# Designing a minibinder against aspartate 1-decarboxylase

The binder covers a largely hydrophobic stretch of β-sheet on aspartate 1-decarboxylase from Mucilaginibacter, together with part of a helix and neighboring loops. One strand of the 71-residue binder pairs with a target strand through backbone hydrogen bonds.

Target sequence: MDLTSSLLKSEIQYVLVNRIYPDGEDYLLLDEEILEAAKILENERVLIFNHNNGATFETYVLKAGKGSHACFVCGSATRLVHAGDHINILSYARWVTGPPPTEYPFIIVLFKNQLPLQH

Starting binder: MDRESPLILYPADGREVVVWLDEDGNFVDANDEVVDIEEYRYRRGGQLYRIRPEDVDENDDYVVIRAKPIR

All structures here are models, and every verdict on binding is a prediction drawn from a modeled interface, not a measurement.

The binder's pairing strand runs from Tyr62 to Pro69, alongside target Phe106 through Leu110. Binder Tyr42, Arg44 and Tyr49 gather around target Phe106, while binder Glu58 forms a salt bridge with target Lys112. Each variant mutates the incumbent, the best binder so far, and is compared with it.

## 1. What do Asn59Tyr and Ile65Trp do?

Binder Asn59 hydrogen-bonds to target Lys112 through a backbone group, and Ile65 pairs with the backbone of target Ile108. Predicted affinity is about the same, so the incumbent stays. Both links survive, and the tryptophan adds side-chain contact with Ile108. Backbone bonding needs no particular side chain, which may explain the tolerance.

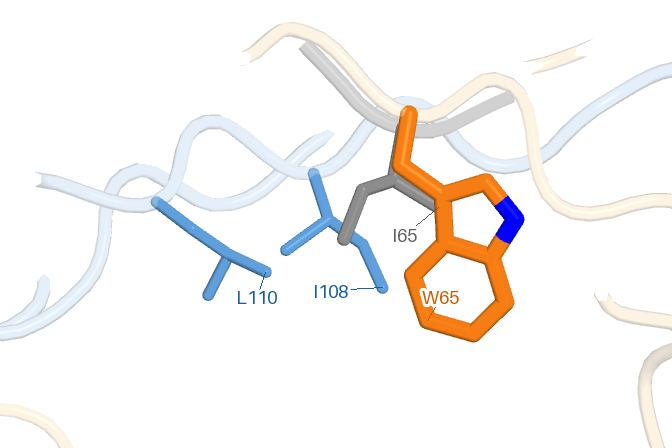
Ile65Trp beside target Ile108 and Leu110, with the old side chain gray, the new one orange and target residues blue. Here and below, any dashes link polar atoms that lie close in one sampled model; only those that persist from model to model count as bonds in the text.

## 2. How do Ser5Pro and Arg66Lys fare?

Binder Ser5 rests against target Leu110, while Arg66 only grazes target Pro105 and Phe106. Predicted affinity hardly moves, and neither mutation is kept. The proline lies against target Tyr14 instead, and the lysine meets Pro105, apparently an even exchange of peripheral contacts.

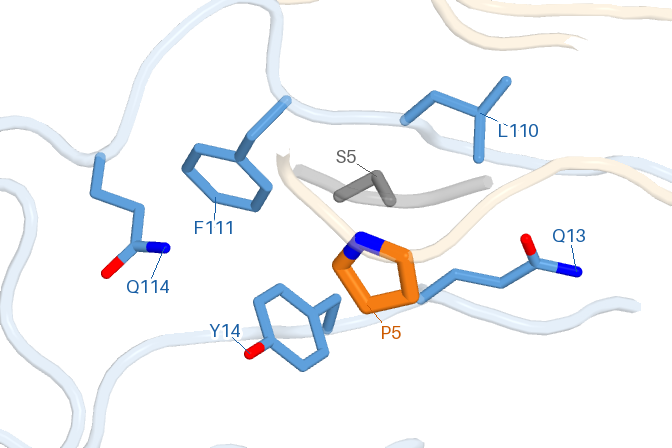
Ser5Pro with target Gln13, Tyr14, Leu110, Phe111 and Gln114.

## 3. What follows from Glu4Ser, Tyr42Arg and Ala67Phe?

Binder Glu4 touches target Gln114. Tyr42 hydrogen-bonds to target Gln13 and covers target Phe106 and Ile108, and Ala67 pairs with and leans on Phe106. Predicted affinity is far lower, and the variant is dropped. It cannot be placed reliably on the target, so its contacts are unknown. Charge on a hydrophobic patch or crowding at position 67 could be responsible.

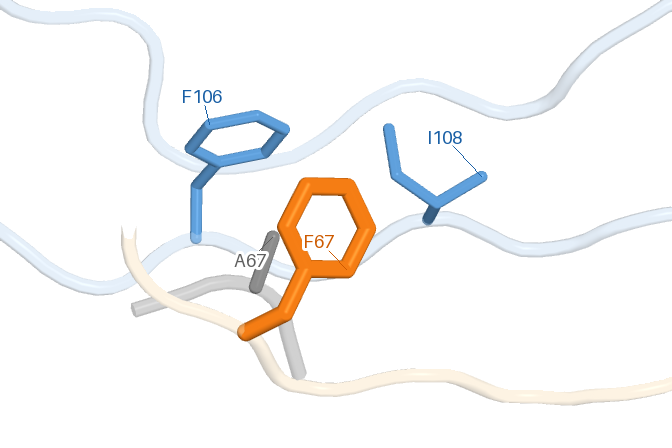
Ala67Phe with target Phe106 and Ile108.

## 4. What happens with Ala67Lys and Pro69Lys?

Binder Ala67 sits against target Phe106, and Pro69 against target Thr102 and Tyr104. The incumbent stays, as predicted affinity is much lower. Lys67 keeps the Phe106 contacts, while Lys69 shifts to target Glu103. Farther along, binder Tyr62 loses its packing against target Glu33 and Ile34, and Val63 against target Leu110. The long, charged side chains may unsettle the whole strand.

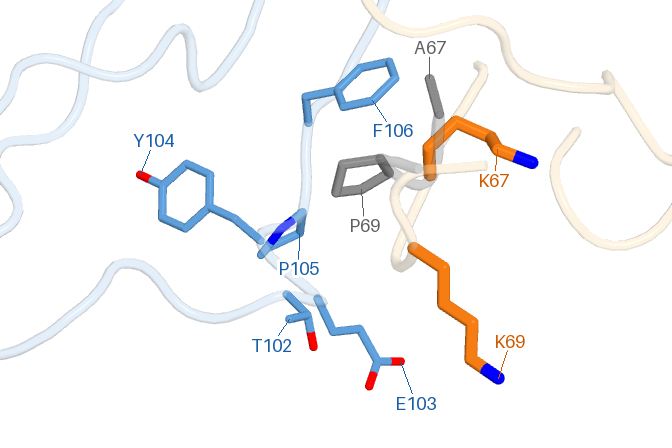
Ala67Lys and Pro69Lys with target residues Thr102 through Phe106.

## 5. What is the effect of Pro11Ser and Val63Ala?

Binder Pro11 has no lasting contact with the target, whereas Val63 meets target Leu110 with both backbone and side chain. Predicted affinity is higher, and this variant becomes the incumbent.

Ala63 keeps only the backbone pairing, and Ser11 stays off the interface. Binder Tyr42 gains a hydrogen bond to target Glu11, and Asp61 reaches target Leu115. A smaller side chain may let the strand settle better, or removing proline may relax the fold; the two effects are not separated.

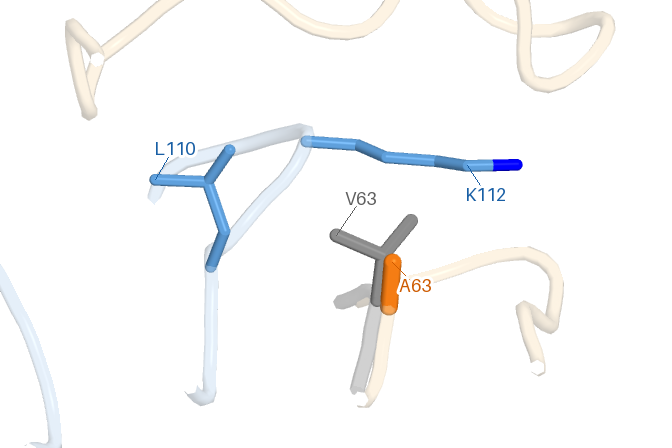
Val63Ala with target Leu110 and Lys112.

## 6. How about Asp2Asn, Tyr62Phe and Ala63Arg?

Binder Asp2 brushes target Lys112 and Asn113, and Ala63 pairs with target Leu110. Tyr62 hydrogen-bonds to target Glu33 and nestles among target Ile34, Ala37, Val109 and Phe111. Predicted affinity is essentially unchanged, and so is the incumbent.

Phe62 retains the packing without the hydrogen bond. Arg63 lies against the like-charged Lys112, and binder Leu21 loses its contacts there. New hydrogen bonds, from binder Asn59 to Glu33 and from Asp61 to target His69, may compensate.

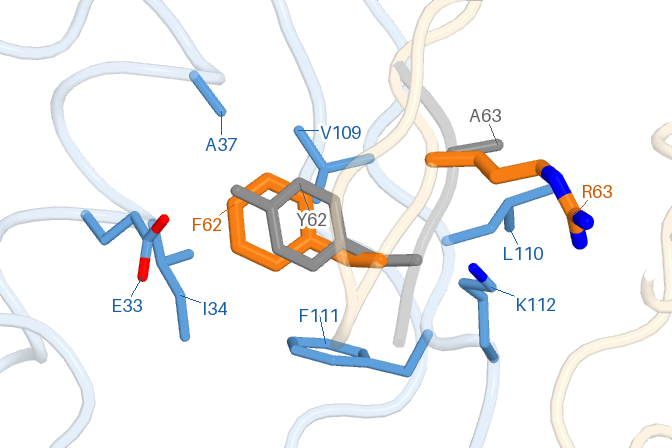
Tyr62Phe and Ala63Arg with target Glu33, Ile34, Ala37 and Val109 through Lys112.

## 7. What comes of Glu58Ser and Pro69Asp?

Binder Glu58 forms the salt bridge with target Lys112, and Pro69 touches target Thr102. This pair gives lower predicted affinity and is set aside. Ser58 offers Lys112 only a hydrogen bond, Asp69 drifts from the target, and binder Ala67 loses its packing against target Phe106. Both the missing charge pair and the looser strand end plausibly contribute.

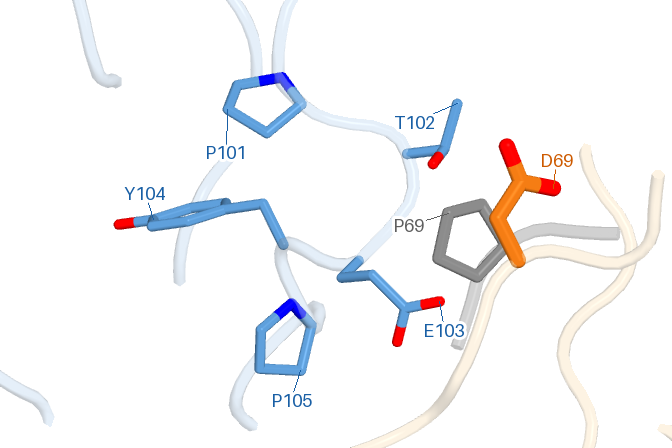
Pro69Asp with target residues Pro101 through Pro105.

## 8. What do Leu7Val, Asp60Leu and Ala63Leu bring?

Binder Leu7 touches target Leu110, Ala63 pairs with its backbone, and Asp60 skims target Lys112 and Asn113. Predicted affinity is lower, leaving the incumbent in place. Val7 still reaches Leu110, but neither new leucine finds real packing, and binder Glu4 and Ser5 lose their contacts with target Gln114, Leu110 and Phe111. The added bulk seems to disturb the binder's N-terminus without burying anything useful.

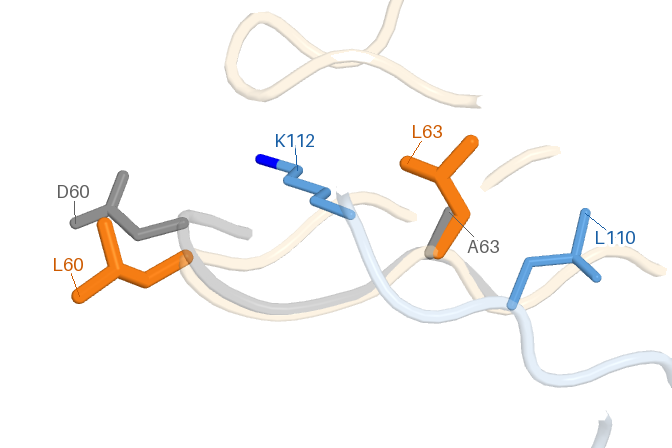
Ala63Leu and Asp60Leu with target Leu110 and Lys112.

## 9. How do Leu21Trp, Tyr49Ile and Asn59Trp perform?

Binder Leu21 spans target Leu110 and Lys112, Tyr49 lies against target Phe106, and Asn59 has its backbone-mediated bond to Lys112. Predicted affinity falls steeply, and nothing is carried forward.

Trp21 loses Leu110, while Ile49 still touches Phe106. Trp59 reaches target Glu33, Glu36 and Ala37 on the helix, and binder Tyr62 loses its hydrogen bond to Glu33. Since tyrosine at 59 was tolerated in variant 1, an aromatic ring there is probably not the whole explanation.

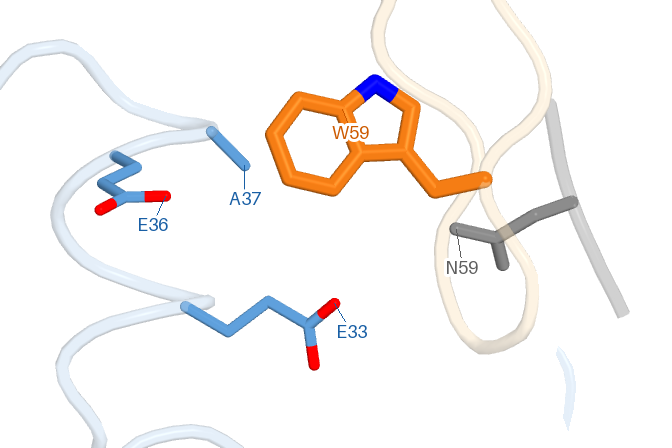
Asn59Trp with target Glu33, Glu36 and Ala37.

## 10. What results from Glu4Gln, Ser5Val and Tyr62Gln?

In the incumbent, Glu4 hydrogen-bonds to target His86 and touches target Gln114, and Ser5 meets target Leu110 and Phe111. Tyr62 fills the space between the target's helix and strand. The variant has far lower predicted affinity and is discarded.

Gln4 makes only glancing contacts, Val5 keeps just Leu110, and Gln62 packs against target Ile34 alone. Phenylalanine preserved the packing in variant 6, so losing the ring is a likely cause, though not an isolated one.

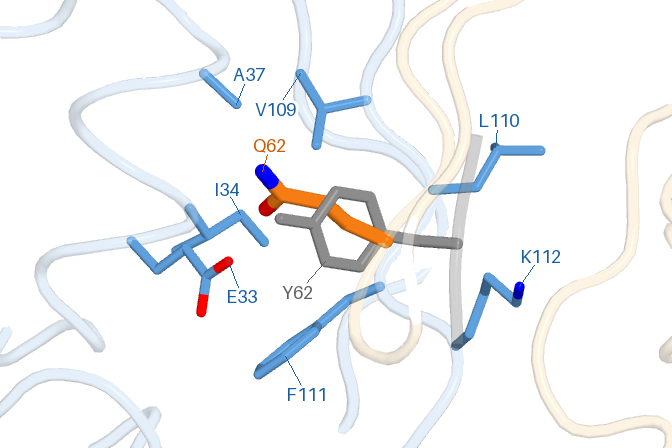
Tyr62Gln with target Glu33, Ile34, Ala37 and Val109 through Lys112.

## 11. What about Asp2Pro and Lys68Arg?

Binder Asp2 lightly touches target Lys112 and Asn113, as Lys68 does target Thr102 and Glu103. Predicted affinity holds level, and the incumbent remains. Pro2 has no persistent contact, and Arg68 merely skirts target Glu103 and Pro105. Both positions seem too peripheral for these swaps to matter.

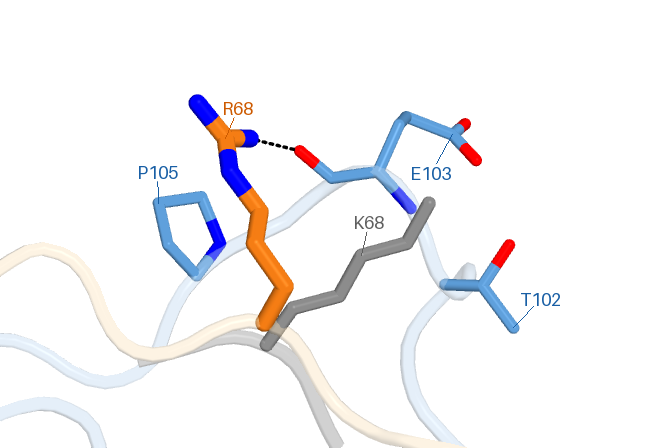
Lys68Arg with target Thr102, Glu103 and Pro105.

## 12. Where do Met1Ser, Gly45Glu and Pro69Tyr lead?

Binder Met1 grazes target Asn113, Gly45 has no regular partner, and Pro69 rests on target Thr102. With predicted affinity higher, this variant takes over as the incumbent.

Glu45 hydrogen-bonds to target Tyr92 and lies against it, using a surface that glycine, with no side chain, did not reach. Binder Asp60 and Asp61 also gain backbone-mediated bonds to Asn113. Ser1 and Tyr69 make little or no contact, so Glu45 is the likeliest contributor, although it is not tested alone.

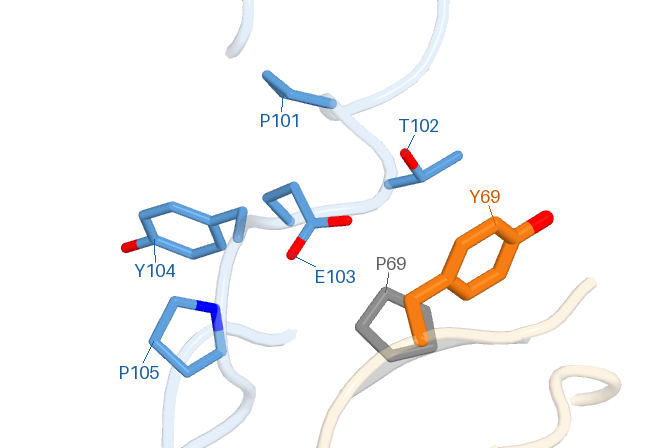
Pro69Tyr with target residues Pro101 through Pro105.

## 13. What do Val35Leu and Tyr62Phe change?

Binder Val35 lies off the interface, while Tyr62 hydrogen-bonds to target Glu33 and touches target Ile34, Val109 and Phe111. Predicted affinity is lower, so neither mutation is kept. Phe62 loses the hydrogen bond and trades Ile34 for target Ala37. Binder Asp61 comes near the like-charged Glu33, and the bonds to target Asn113 disappear. Because Tyr62Phe was tolerated in variant 6, Leu35 may be acting indirectly through the fold.

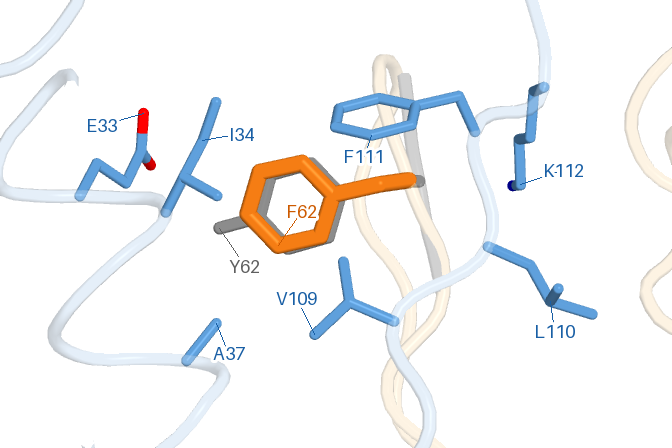
Tyr62Phe with target Glu33, Ile34, Ala37 and Val109 through Lys112.

## 14. How do Asp13Ser, Ile37Val and Gln47Arg compare?

None of these binder residues consistently touches the target. Predicted affinity is about the same, and the incumbent stands. Only Arg47 makes a contact, with target Leu7. The bonds to target Asn113 and binder Tyr42's bond to target Glu11 vanish, suggesting that these are dispensable or that the new contact offsets them.

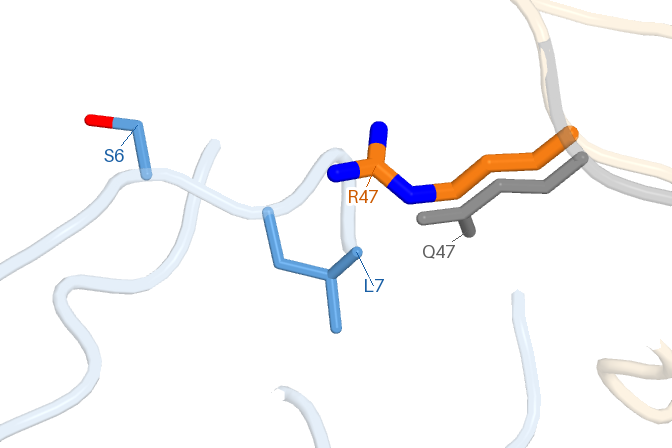
Gln47Arg with target Ser6 and Leu7.

## 15. What happens when Gln47Arg joins Tyr62Phe?

Binder Gln47 has no stable partner, and Tyr62 holds its hydrogen bond to target Glu33. No clear change in predicted affinity results, and the incumbent stays. Arg47 brushes target Leu7 and Pro100, while Phe62 packs much as in variant 13. New hydrogen bonds from binder Ser5 to target Gln13 and from Asp61 to target His69 may balance the losses at Glu33 and target Asn113. The tyrosine hydroxyl appears optional.

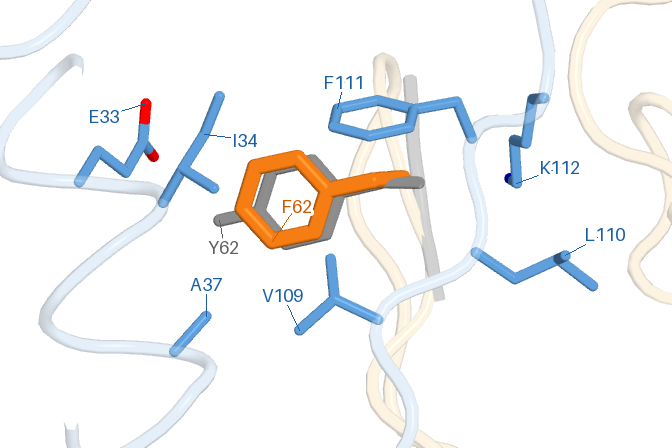
Tyr62Phe with target Glu33, Ile34, Ala37 and Val109 through Lys112.

## 16. What follows from Asp2Ser and Tyr42Trp?

Binder Asp2 skims target Lys112. Tyr42 hydrogen-bonds to target Glu11 and Gln13 and covers target Phe106 and Ile108. Predicted affinity stays comparable, so the variant is not adopted. Ser2 remains marginal, and Trp42 gives up the hydrogen bonds but keeps the hydrophobic contacts. Set beside the arginine of variant 3, this suggests that aromatic coverage matters most here.

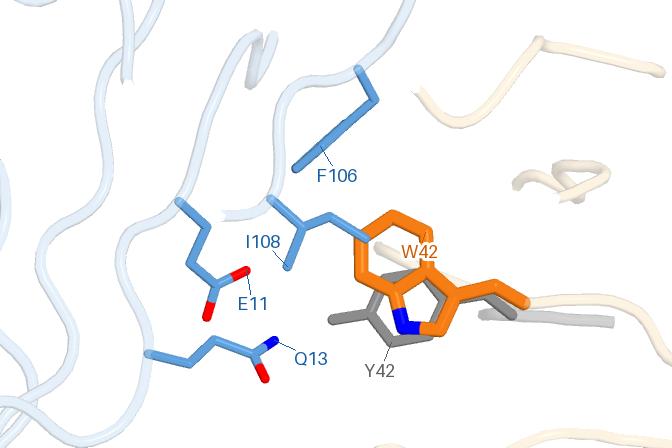
Tyr42Trp with target Glu11, Gln13, Phe106 and Ile108.

## 17. What do Glu23Asp, Gln47Arg and Tyr69Pro do?

Binder Glu23 grazes target Lys112, Tyr69 grazes target Thr102, and Gln47 stays clear. The incumbent remains, with predicted affinity little changed. Asp23 gains a backbone-mediated bond to Lys112, Arg47 again brushes target Leu7 and Pro100, and Pro69 settles back onto Thr102. That proline can return suggests the tyrosine was not central to the gain in variant 12.

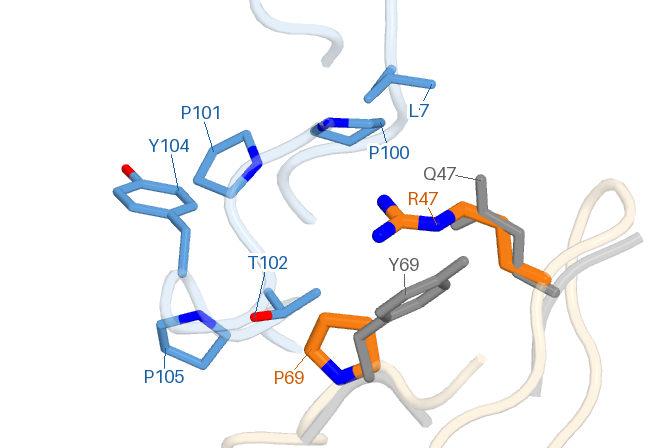
Tyr69Pro and Gln47Arg with target Leu7, Pro100, Pro101, Thr102, Tyr104 and Pro105.

## 18. How do Asp2Asn and Ala63Arg fare together?

Binder Asp2 lies at the fringe near target Lys112, and Ala63 pairs with target Leu110. Predicted affinity is lower, and the pair is rejected. Asn2 stays peripheral, but Arg63 presses against the like-charged Lys112, which binder Leu21 no longer touches. Repulsion and crowding are plausible causes. Variant 6 tolerated the same pair, but in a different background and with new hydrogen bonds that do not appear here.

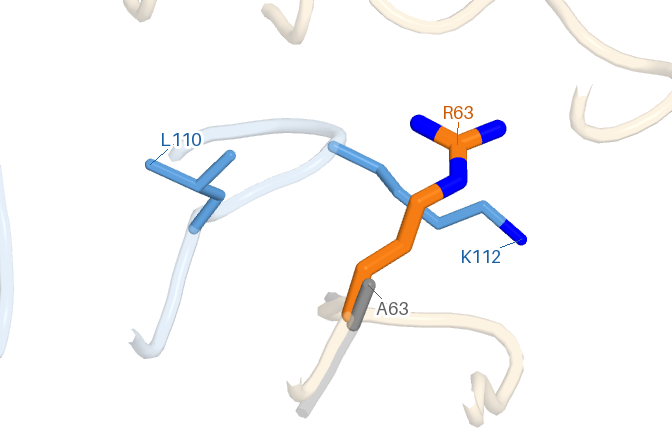
Ala63Arg with target Leu110 and Lys112.

## The resulting binder

The best design is variant 12, which carries Met1Ser, Pro11Ser, Gly45Glu, Val63Ala and Pro69Tyr. Its predicted affinity is far higher than that of the starting binder, and its interface is modeled with confidence.

Final binder: SDRESPLILYSADGREVVVWLDEDGNFVDANDEVVDIEEYRYRREGQLYRIRPEDVDENDDYAVIRAKYIR

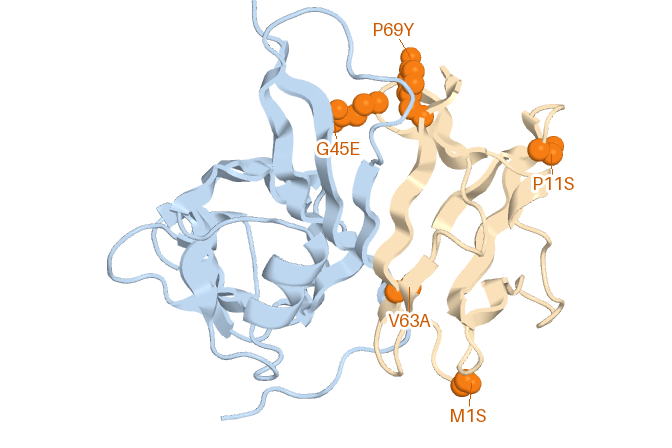
The whole final complex, with the target pale blue, the binder pale orange and side chains that differ from the start as orange spheres.

## What this target wants from a binder

The predictions favor a strand whose positions 63, 65 and 67 pair with the backbone of target Leu110, Ile108 and Phe106. Alanine suits 63 and 67, while 65 accepts isoleucine or tryptophan. They also favor aromatic rings at binder position 62, between the target's helix and strand, and at 42, over target Phe106 and Ile108. Tyrosine serves at both, though its hydrogen bonds seem secondary.

Around this core, the favored design keeps Tyr49 against target Phe106 and Leu21 across target Leu110 and Lys112. It pairs Arg44 with target Glu11, Glu58 with target Lys112, and Glu45 with target Tyr92. Proline and tyrosine both work at 69.

Because mutations come in groups, the cautions are inferences. The predictions lean against bulk or positive charge at 63 and 67, charge at 69, tryptophan at 21, removing the acid at 58, and replacing the ring at 42 or 62 with a flexible polar side chain.